Researcher: The target is the molybdopterin synthase sulfur carrier subunit from Actinomyces: MPPSPETASTAHAESLPETSSESPPETLSVTLRYFAAAAEAAGHPEERLDLPAGTTLAGLREQLAGRDLEMARVIPICSFLVNSVSTPADSLTPLAHGDAVDVLPPFAGG

The starting antibody Fv is: VH: QVQLQESGPGLVKPSQTLSLTCSFSGFSLRTSFYVAGWIRQPSGKGLEWLAHIINSINTHYNPSLKSRLTISKDTSKNQVSLKITSVTAADTAVYFCARLNLESDPRWSWGQGTLVTVSS VL: DIQMTQSTSSLSASVGDRVTITCRASQSVNNYLNWYQQKPGKAVKLLIYWASSLESGVPSRFSGSGSGTDYTLTISSLQQEDFATYFCQQDYSDALTFGQGTKLEIK

The two are predicted to dock like this:
């Protein structure tokens, strides 16, 4: 009895939810679209980014601003749309897998 | 107003690890965007950038020194620290911390510096 | 990384002179260029940031200009307290670099 439950529960605990997916459930993917000065700072107009599950827009914003000095200067002054909805840059609501995030620098477009 | 204060050991023996701490006041590492880092100046010589951290996400190191440098932060103490391993007399310098403000007109603020001497 | 060159290491001048110190970057730094003053044994003092913006408390006789790879610090009428070493620094790239410095001495 002990060897079967221990072996099965250990192997199945590791294999049940995590091994059934090629994309582990502990990550999510978002598509970022950068506009104007944000695209210049990012070096491209769009990218797909894999994030830990539970990542918020506020956390994503900090991660983007942390990439390099050009991003550090631009991202803090940008506004954000999540799935085309204006979202506070400090939002603590978790992002969902497949979310589209638009990164919009200030009106002056710099 | 933001102030930066370096703290260091003053004297370090060769081959040991040099540890430096920059304490901030008037600014919080938890709630602000920032770049914080370290520059040094050997006596009578120019300024040499060592490392910086952007928002605790990415660290950047002077390539000529990268293998010996570690920059880190402690948000609970509102501090940024630098470690330099395997020090020699060439590491004797005044060490400055500096911060780039990202919430307004971006410009660097510097501490007053702390002298570290590497000597037996 | 981006090399910053101050071609003049030492410059002699008199009180009242107009002084120009130059700095060249090995590639464009897009006005992410700062100027600092340092007197012997003293802390580094920011004078100019973003190529031409004057730091608070810095006398208006100091000015910065230039773009791309070529930048200039100008002191319009040199004062006794301006004898010091001047450094340029770029913060365009993540590998921050400084010019070697230009020492301004009494003639």
């Amino acid at each position: 009895m002990p060897p079967s439950p221990e072996t099965a529960s250990t192997a199945h605990a590791e294999s049940l939810p995590e091994t059934s997916s090629e994309s582990p459930p502990e990550t999510l993917s978002v598509t970022l679209r950068y506009f104007a000065a944000a695209a210049e700072a990012a070096g491209h107009p769009e990218e797909r980014l894999d994030l830990p599950a539970g990542t918020t827009l506020a956390g994503l914003r900090e991660q983007l601003a942390g990439r390099d000095l050009e991003m550090a200067r631009v991202i803090p002054i940008c506004s954000f749309l999540v799935n085309s909805v204006s979202t506070p840059a400090d939002s603590l609501t978790p992002l969902a897998h497949g979310d589209a995030v638009d990164v919009l620098p200030p009106f002056a477009g710099g | 107003q933001v102030q930066l204060q370096e703290s260091g050991p003053g004297l370090v023996k060769p081959s040991q690890t040099l540890s430096l701490t920059c304490s901030f006041s008037g600014f919080s590492l938890r709630t602000s965007f920032y770049v914080a880092g370290w520059i040094r100046q050997p006596s009578g010589k120019g300024l040499e950038w060592l490392a910086h951290i952007i928002n605790s996400i990415n660290t950047h190191y002077n390539p000529s020194l990268k293998s010996r440098l570690t920059i880190s932060k402690d948000t609970s103490k509102n501090q940024v620290s630098l470690k330099i391993t395997s020090v020699t007399a060439a590491d004797t310098a005044v060490y400055f911390c500096a911060r780039l403000n990202l919430e307004s007109d971006p410009r660097w603020s510097w501490g007053q510096g702390t002298l570290v001497t590497v000597s037996s | 990384d981006i090399q910053m060159t101050q071609s003049t290491s030492s410059l002699s001048a008199s009180v009242g002179d107009r002084v120009t110190i130059t700095c060249r970057a090995s590639q464009s730094v897009n006005n992410y260029l700062n100027w600092y003053q340092q007197k012997p044994g003293k802390a580094v003092k920011l004078l100019i940031y973003w190529a031409s913006s004057l730091e608070s408390g810095v006398p208006s006789r100091f000015s910065g200009s230039g773009s791309g790879t070529d930048y200039t610090l100008t002191i319009s009428s040199l004062q006794q307290e301006d004898f010091a070493t001047y450094f340029c620094q770029q913060d365009y790239s993540d590998a921050l670099t400084f010019g070697q410095g230009t020492k301004l001495e009494i003639k």

Modeller: All structures and binding effects discussed here are computed predictions, with no experimental measurement behind them.

Researcher: Numbering each chain sequentially, with H: for heavy, L: for light and no prefix for the target, the first candidate is L:D94Y. This CDR-L3 aspartate hydrogen-bonds to the backbone of L69 and rests against D68, despite their shared negative charge. What does tyrosine do?

Modeller: It is strongly disfavored by the calculation, and the starting sequence remains the working design. No reliable binding arrangement emerges, so there are no new contacts to interpret.

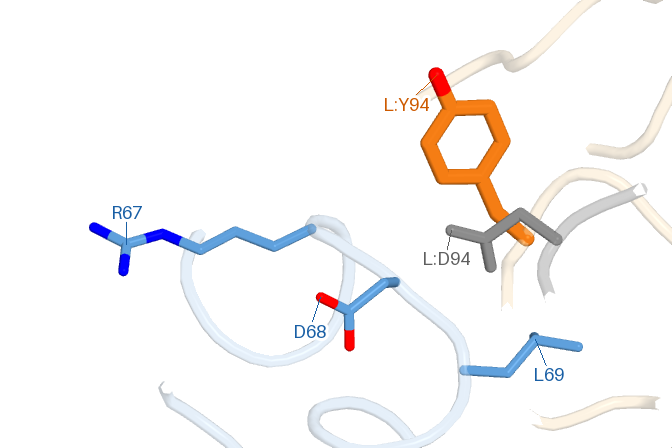
L:D94Y beside R67, D68 and L69, with the old side chain gray, the new one orange and target residues blue. Throughout, dashed lines are the polar contacts of just the one model drawn; the text follows the consensus of the predictions, so the two can differ.

Researcher: What about L:D94N, which keeps the aspartate's shape beside D68 and L69 without its charge?

Modeller: That is expected to reduce affinity. Asparagine still touches D68 but loses the bond to L69. Elsewhere, H:H52 meets L69, and H:H60 replaces H:N58 in bonding to the G66 backbone. The L69 bond may be worth more than relief from charge repulsion.

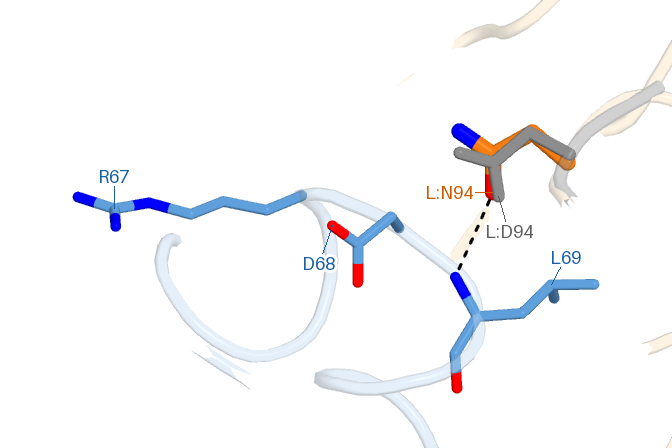
L:D94N with target residues R67, D68 and L69.

Researcher: And L:D94S, putting a small hydroxyl side chain in place of the same aspartate?

Modeller: The calculation disfavors it heavily, and the complex cannot be placed with confidence. Since larger, similar-sized and smaller neutral residues all fare worse, aspartate's particular geometry and charge probably matter. L:D94 stays.

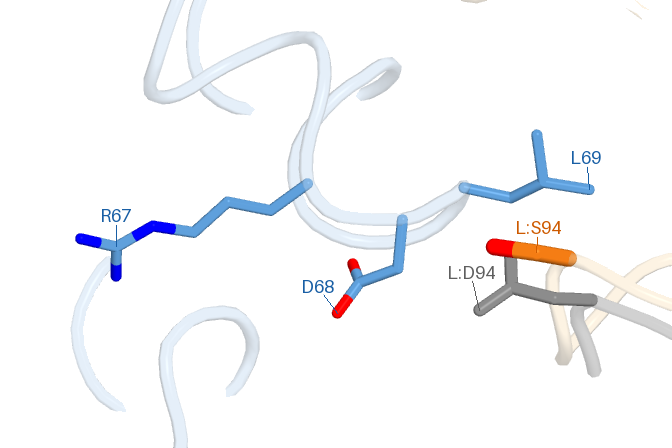
L:D94S with target residues R67, D68 and L69.

Researcher: In CDR-H2, H:N55 only grazes E62, A65 and G66. How does H:N55M fare?

Modeller: It is expected to enhance affinity and joins the working design. Methionine settles against A65 and G66. These small residues likely leave a shallow patch on the helix that a flexible, nonpolar side chain can cover.

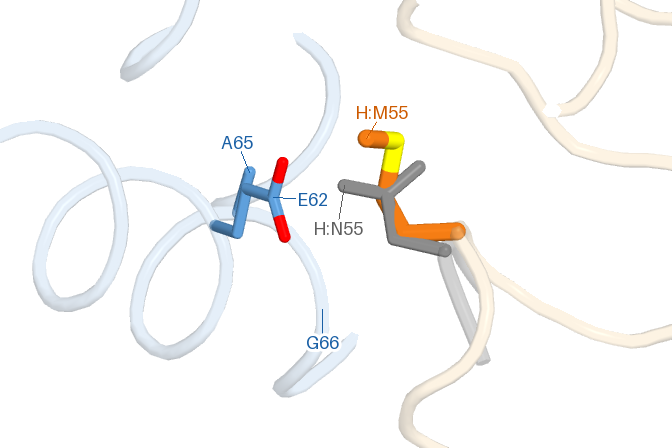
H:N55M with target residues E62, A65 and G66.

Researcher: H:H52, in the same loop, makes marginal contact with L69. What happens with H:H52M?

Modeller: Predicted affinity is about the same, so histidine stays. Methionine lies more fully against L69, while L:Y92 loses its packing against E70. The gain and loss may cancel.

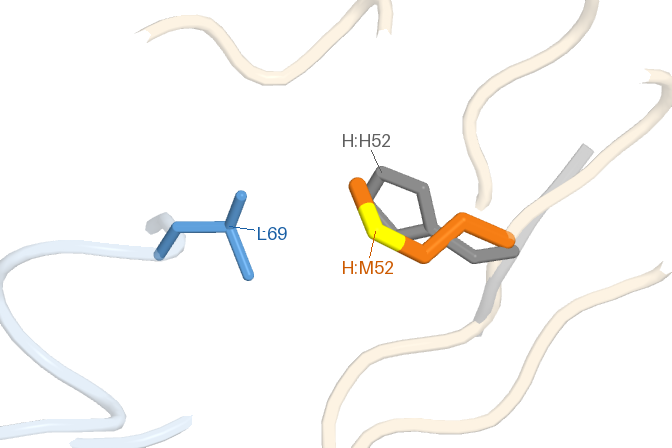
H:H52M with target residue L69.

Researcher: H:I57V shortens a CDR-H2 side chain that currently rests on G66. Does that matter?

Modeller: The calculation has no clear preference, and isoleucine is retained. Valine touches both E62 and G66, suggesting that either branched side chain can cover this stretch of helix.

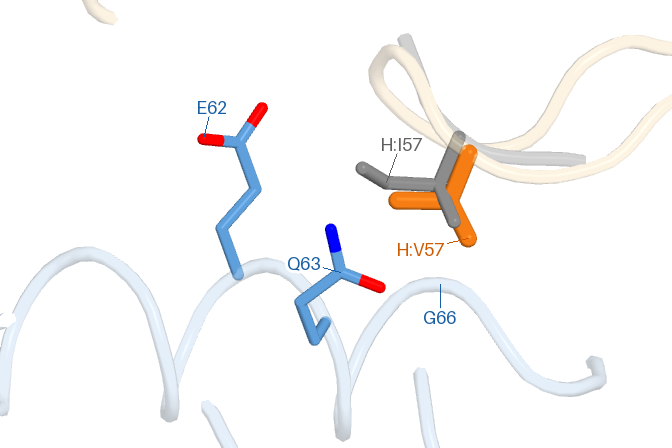
H:I57V with target residues E62, Q63 and G66.

Researcher: L:S93 in CDR-L3 hardly reaches L69. What is the effect of L:S93D?

Modeller: Affinity is expected to fall, so serine stays. Aspartate remains just as peripheral, and L:L96 gains contact with L69. Those contacts don't explain the result, though extra negative charge next to L:D94, near an acidic stretch of target, could be costly.

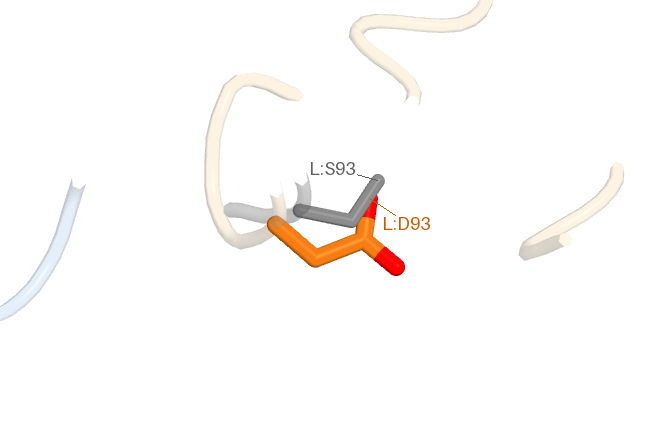
L:S93D, with no target residue close enough to be drawn.

Researcher: H:H60 in CDR-H2 brushes R67. What does the calculation make of H:H60F?

Modeller: It favors the mutation, which is carried forward alongside H:N55M. Phenylalanine lies against the target's loop residue D68, and H:I57 gains contact with Q63. The larger, nonpolar ring may seat CDR-H2 more snugly.

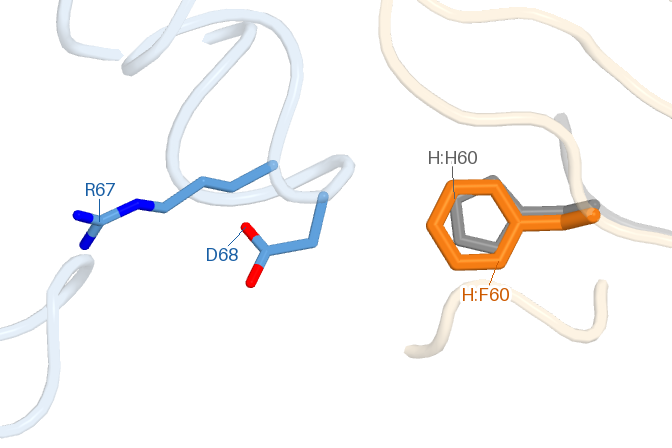
H:H60F with target residues R67 and D68.

Researcher: H:I54, also in CDR-H2, contacts G66, D68 and L69. Suppose it becomes polar, with H:I54N?

Modeller: This candidate is disfavored and set aside. Asparagine hydrogen-bonds to the G66 backbone but gives up D68 and L69. H:I57 also loses Q63 and G66, and H:N58 loses its bond to the R67 backbone. The new bond apparently cannot compensate, even with added contacts from H:F33 to E62 and H:L102 to R73.

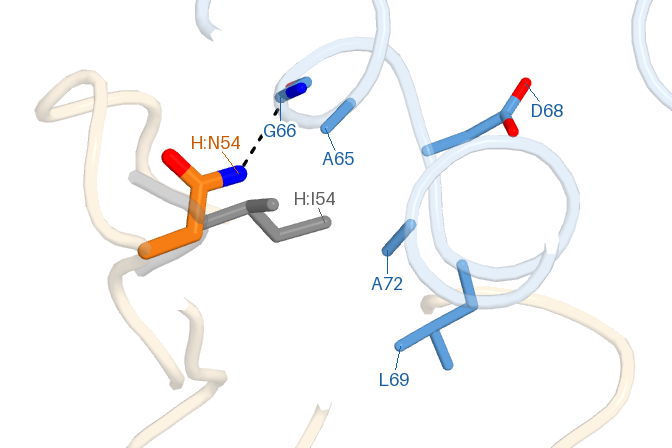
H:I54N with target residues A65, G66, D68, L69 and A72.

Researcher: The ring of L:Y92 in CDR-L3 leans on E70. How does L:Y92H compare?

Modeller: Expected affinity is essentially unchanged, and the working design keeps tyrosine. Histidine hydrogen-bonds to E70 instead of packing against it, which seems an even trade.

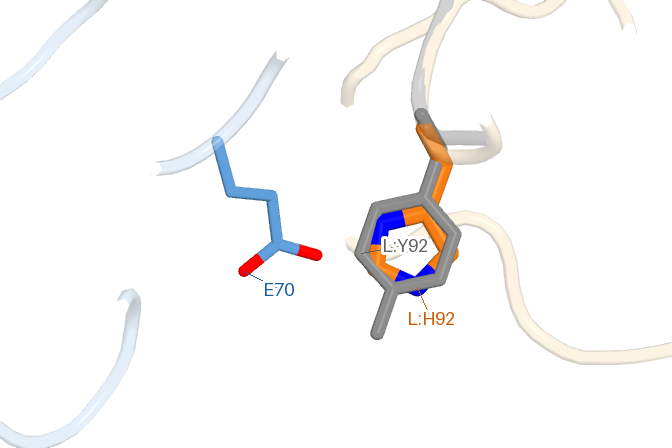
L:Y92H with target residue E70.

Researcher: Back at the isoleucine touching G66, D68 and L69, what about its isomer, H:I54L?

Modeller: That is expected to reduce affinity, so isoleucine remains. Leucine keeps G66 and D68 but misses L69. As with asparagine, H:I57 loses Q63 and G66, while H:F33 gains E62 and H:L102 gains R73. Both results suggest that isoleucine's shape reaches L69 while keeping its neighbors seated, which hydrophobicity alone does not ensure.

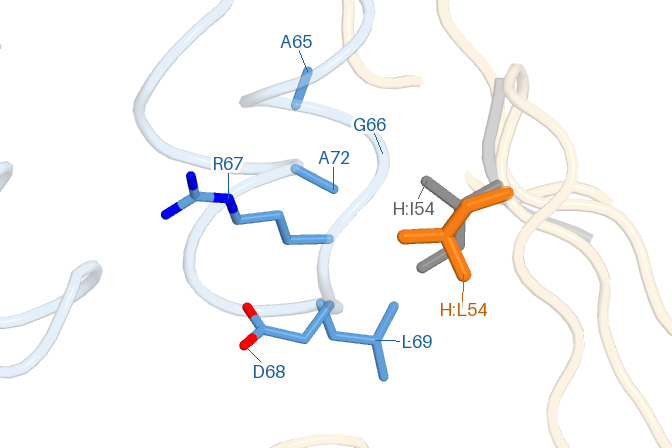
H:I54L with nearby target residues, including G66, D68 and L69.

Researcher: L:D91 in CDR-L3 holds R73 through a salt bridge and a backbone hydrogen bond. What follows from L:D91Q?

Modeller: A large loss of affinity is predicted, and the mutation is dropped. The calculation finds no dependable structure for the complex. Neutral glutamine cannot form the salt bridge, so the likeliest explanation is the loss of an anchoring charge pair.

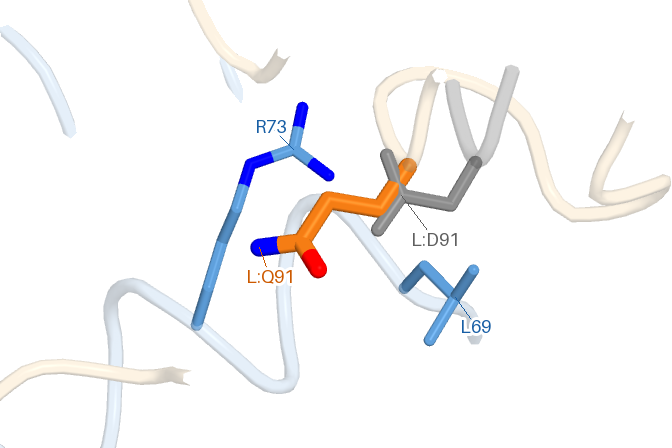
L:D91Q with target residues L69 and R73.

Researcher: With H:H60F in place, H:I57 touches E62, Q63 and G66. How does H:I57V behave in this setting?

Modeller: It is again neither favored nor disfavored, and isoleucine stays. Valine reaches the same residues, so isoleucine's extra carbon appears to contribute little.

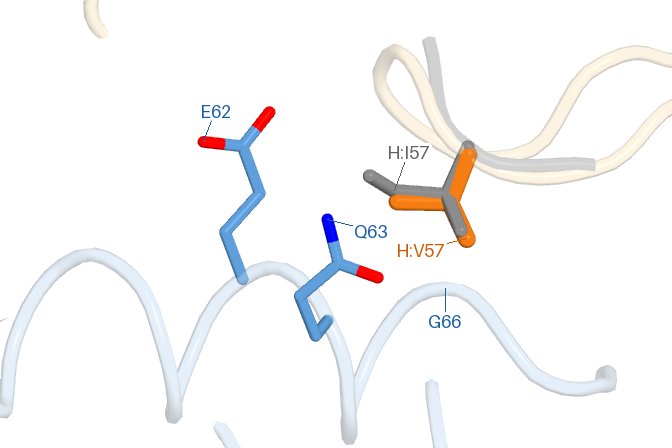
H:I57V beside target residues E62, Q63 and G66.

Researcher: L:Y32 in CDR-L1 lies against R73. What does L:Y32R do?

Modeller: It is favored by the calculation and enters the working design. Arginine forms a salt bridge with E70, and H:L102 gains contact with R73. The new positive charge also sits close to R73, but the gains apparently outweigh that repulsion.

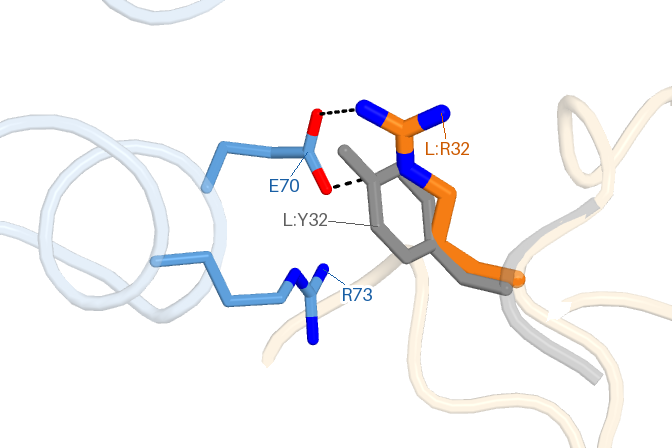
L:Y32R with target residues E70 and R73.

Researcher: H:P106 in CDR-H3 also rests against R73. What about placing an acid there, with H:P106E?

Modeller: Reduced affinity is expected, so proline is kept. Glutamate touches R73 without forming a salt bridge, while H:L102 loses R73 and H:H52 loses L69. Proline's rigidity may support a loop shape that those contacts depend on.

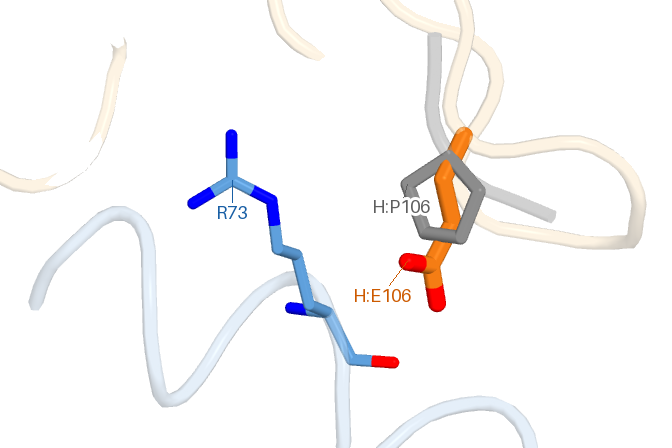
H:P106E with target residue R73.

Researcher: Which design comes out best overall?

Modeller: The one carrying H:N55M, H:H60F and L:Y32R. Its interface is confidently modelled, and it is strongly favored over the start: VH: QVQLQESGPGLVKPSQTLSLTCSFSGFSLRTSFYVAGWIRQPSGKGLEWLAHIIMSINTFYNPSLKSRLTISKDTSKNQVSLKITSVTAADTAVYFCARLNLESDPRWSWGQGTLVTVSS VL: DIQMTQSTSSLSASVGDRVTITCRASQSVNNRLNWYQQKPGKAVKLLIYWASSLESGVPSRFSGSGSGTDYTLTISSLQQEDFATYFCQQDYSDALTFGQGTKLEIK

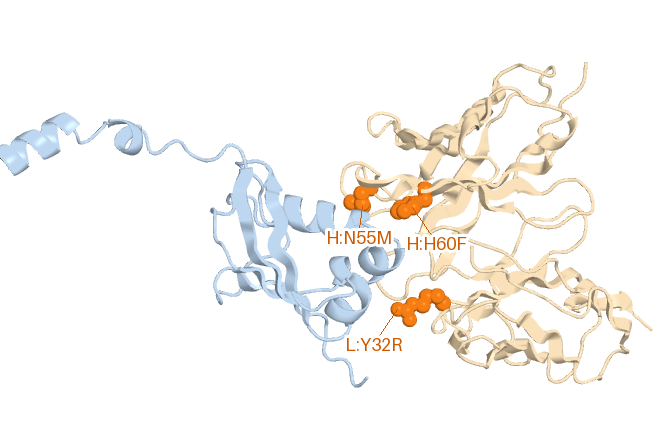
The final complex, with the target pale blue, the binder pale orange and side chains that differ from the start as orange spheres.

Researcher: So what does this target want from a binder?

Modeller: The predictions favor charged partners from the light chain and closely fitted, mostly nonpolar ones from the heavy chain. The most sensitive positions tested are two aspartates: L:D91, paired with R73, and L:D94, bonded to the L69 backbone. Arginine is preferred to tyrosine at L:32, facing E70, while L:92 accepts tyrosine or histidine.

On the heavy chain, they favor isoleucine at H:54 to reach L69, methionine at H:55 against the helix, phenylalanine at H:60 and proline at H:106 beside R73. The exact roles of H:M55 and H:F60 are less certain, since in the final model the methionine lies against E62 and the phenylalanine is not among the main contacts. H:57 tolerates isoleucine or valine, and H:52 histidine or methionine. H:F33, H:V35 and H:L102 supply further packing, and H:N58 bonds to the backbone of G66 and R67, though alternatives there are untested.

The predictions argue against neutralizing either key aspartate, adding acids at L:93 or H:106, or giving up the fit of H:I54, even for a new hydrogen bond or an equally hydrophobic side chain.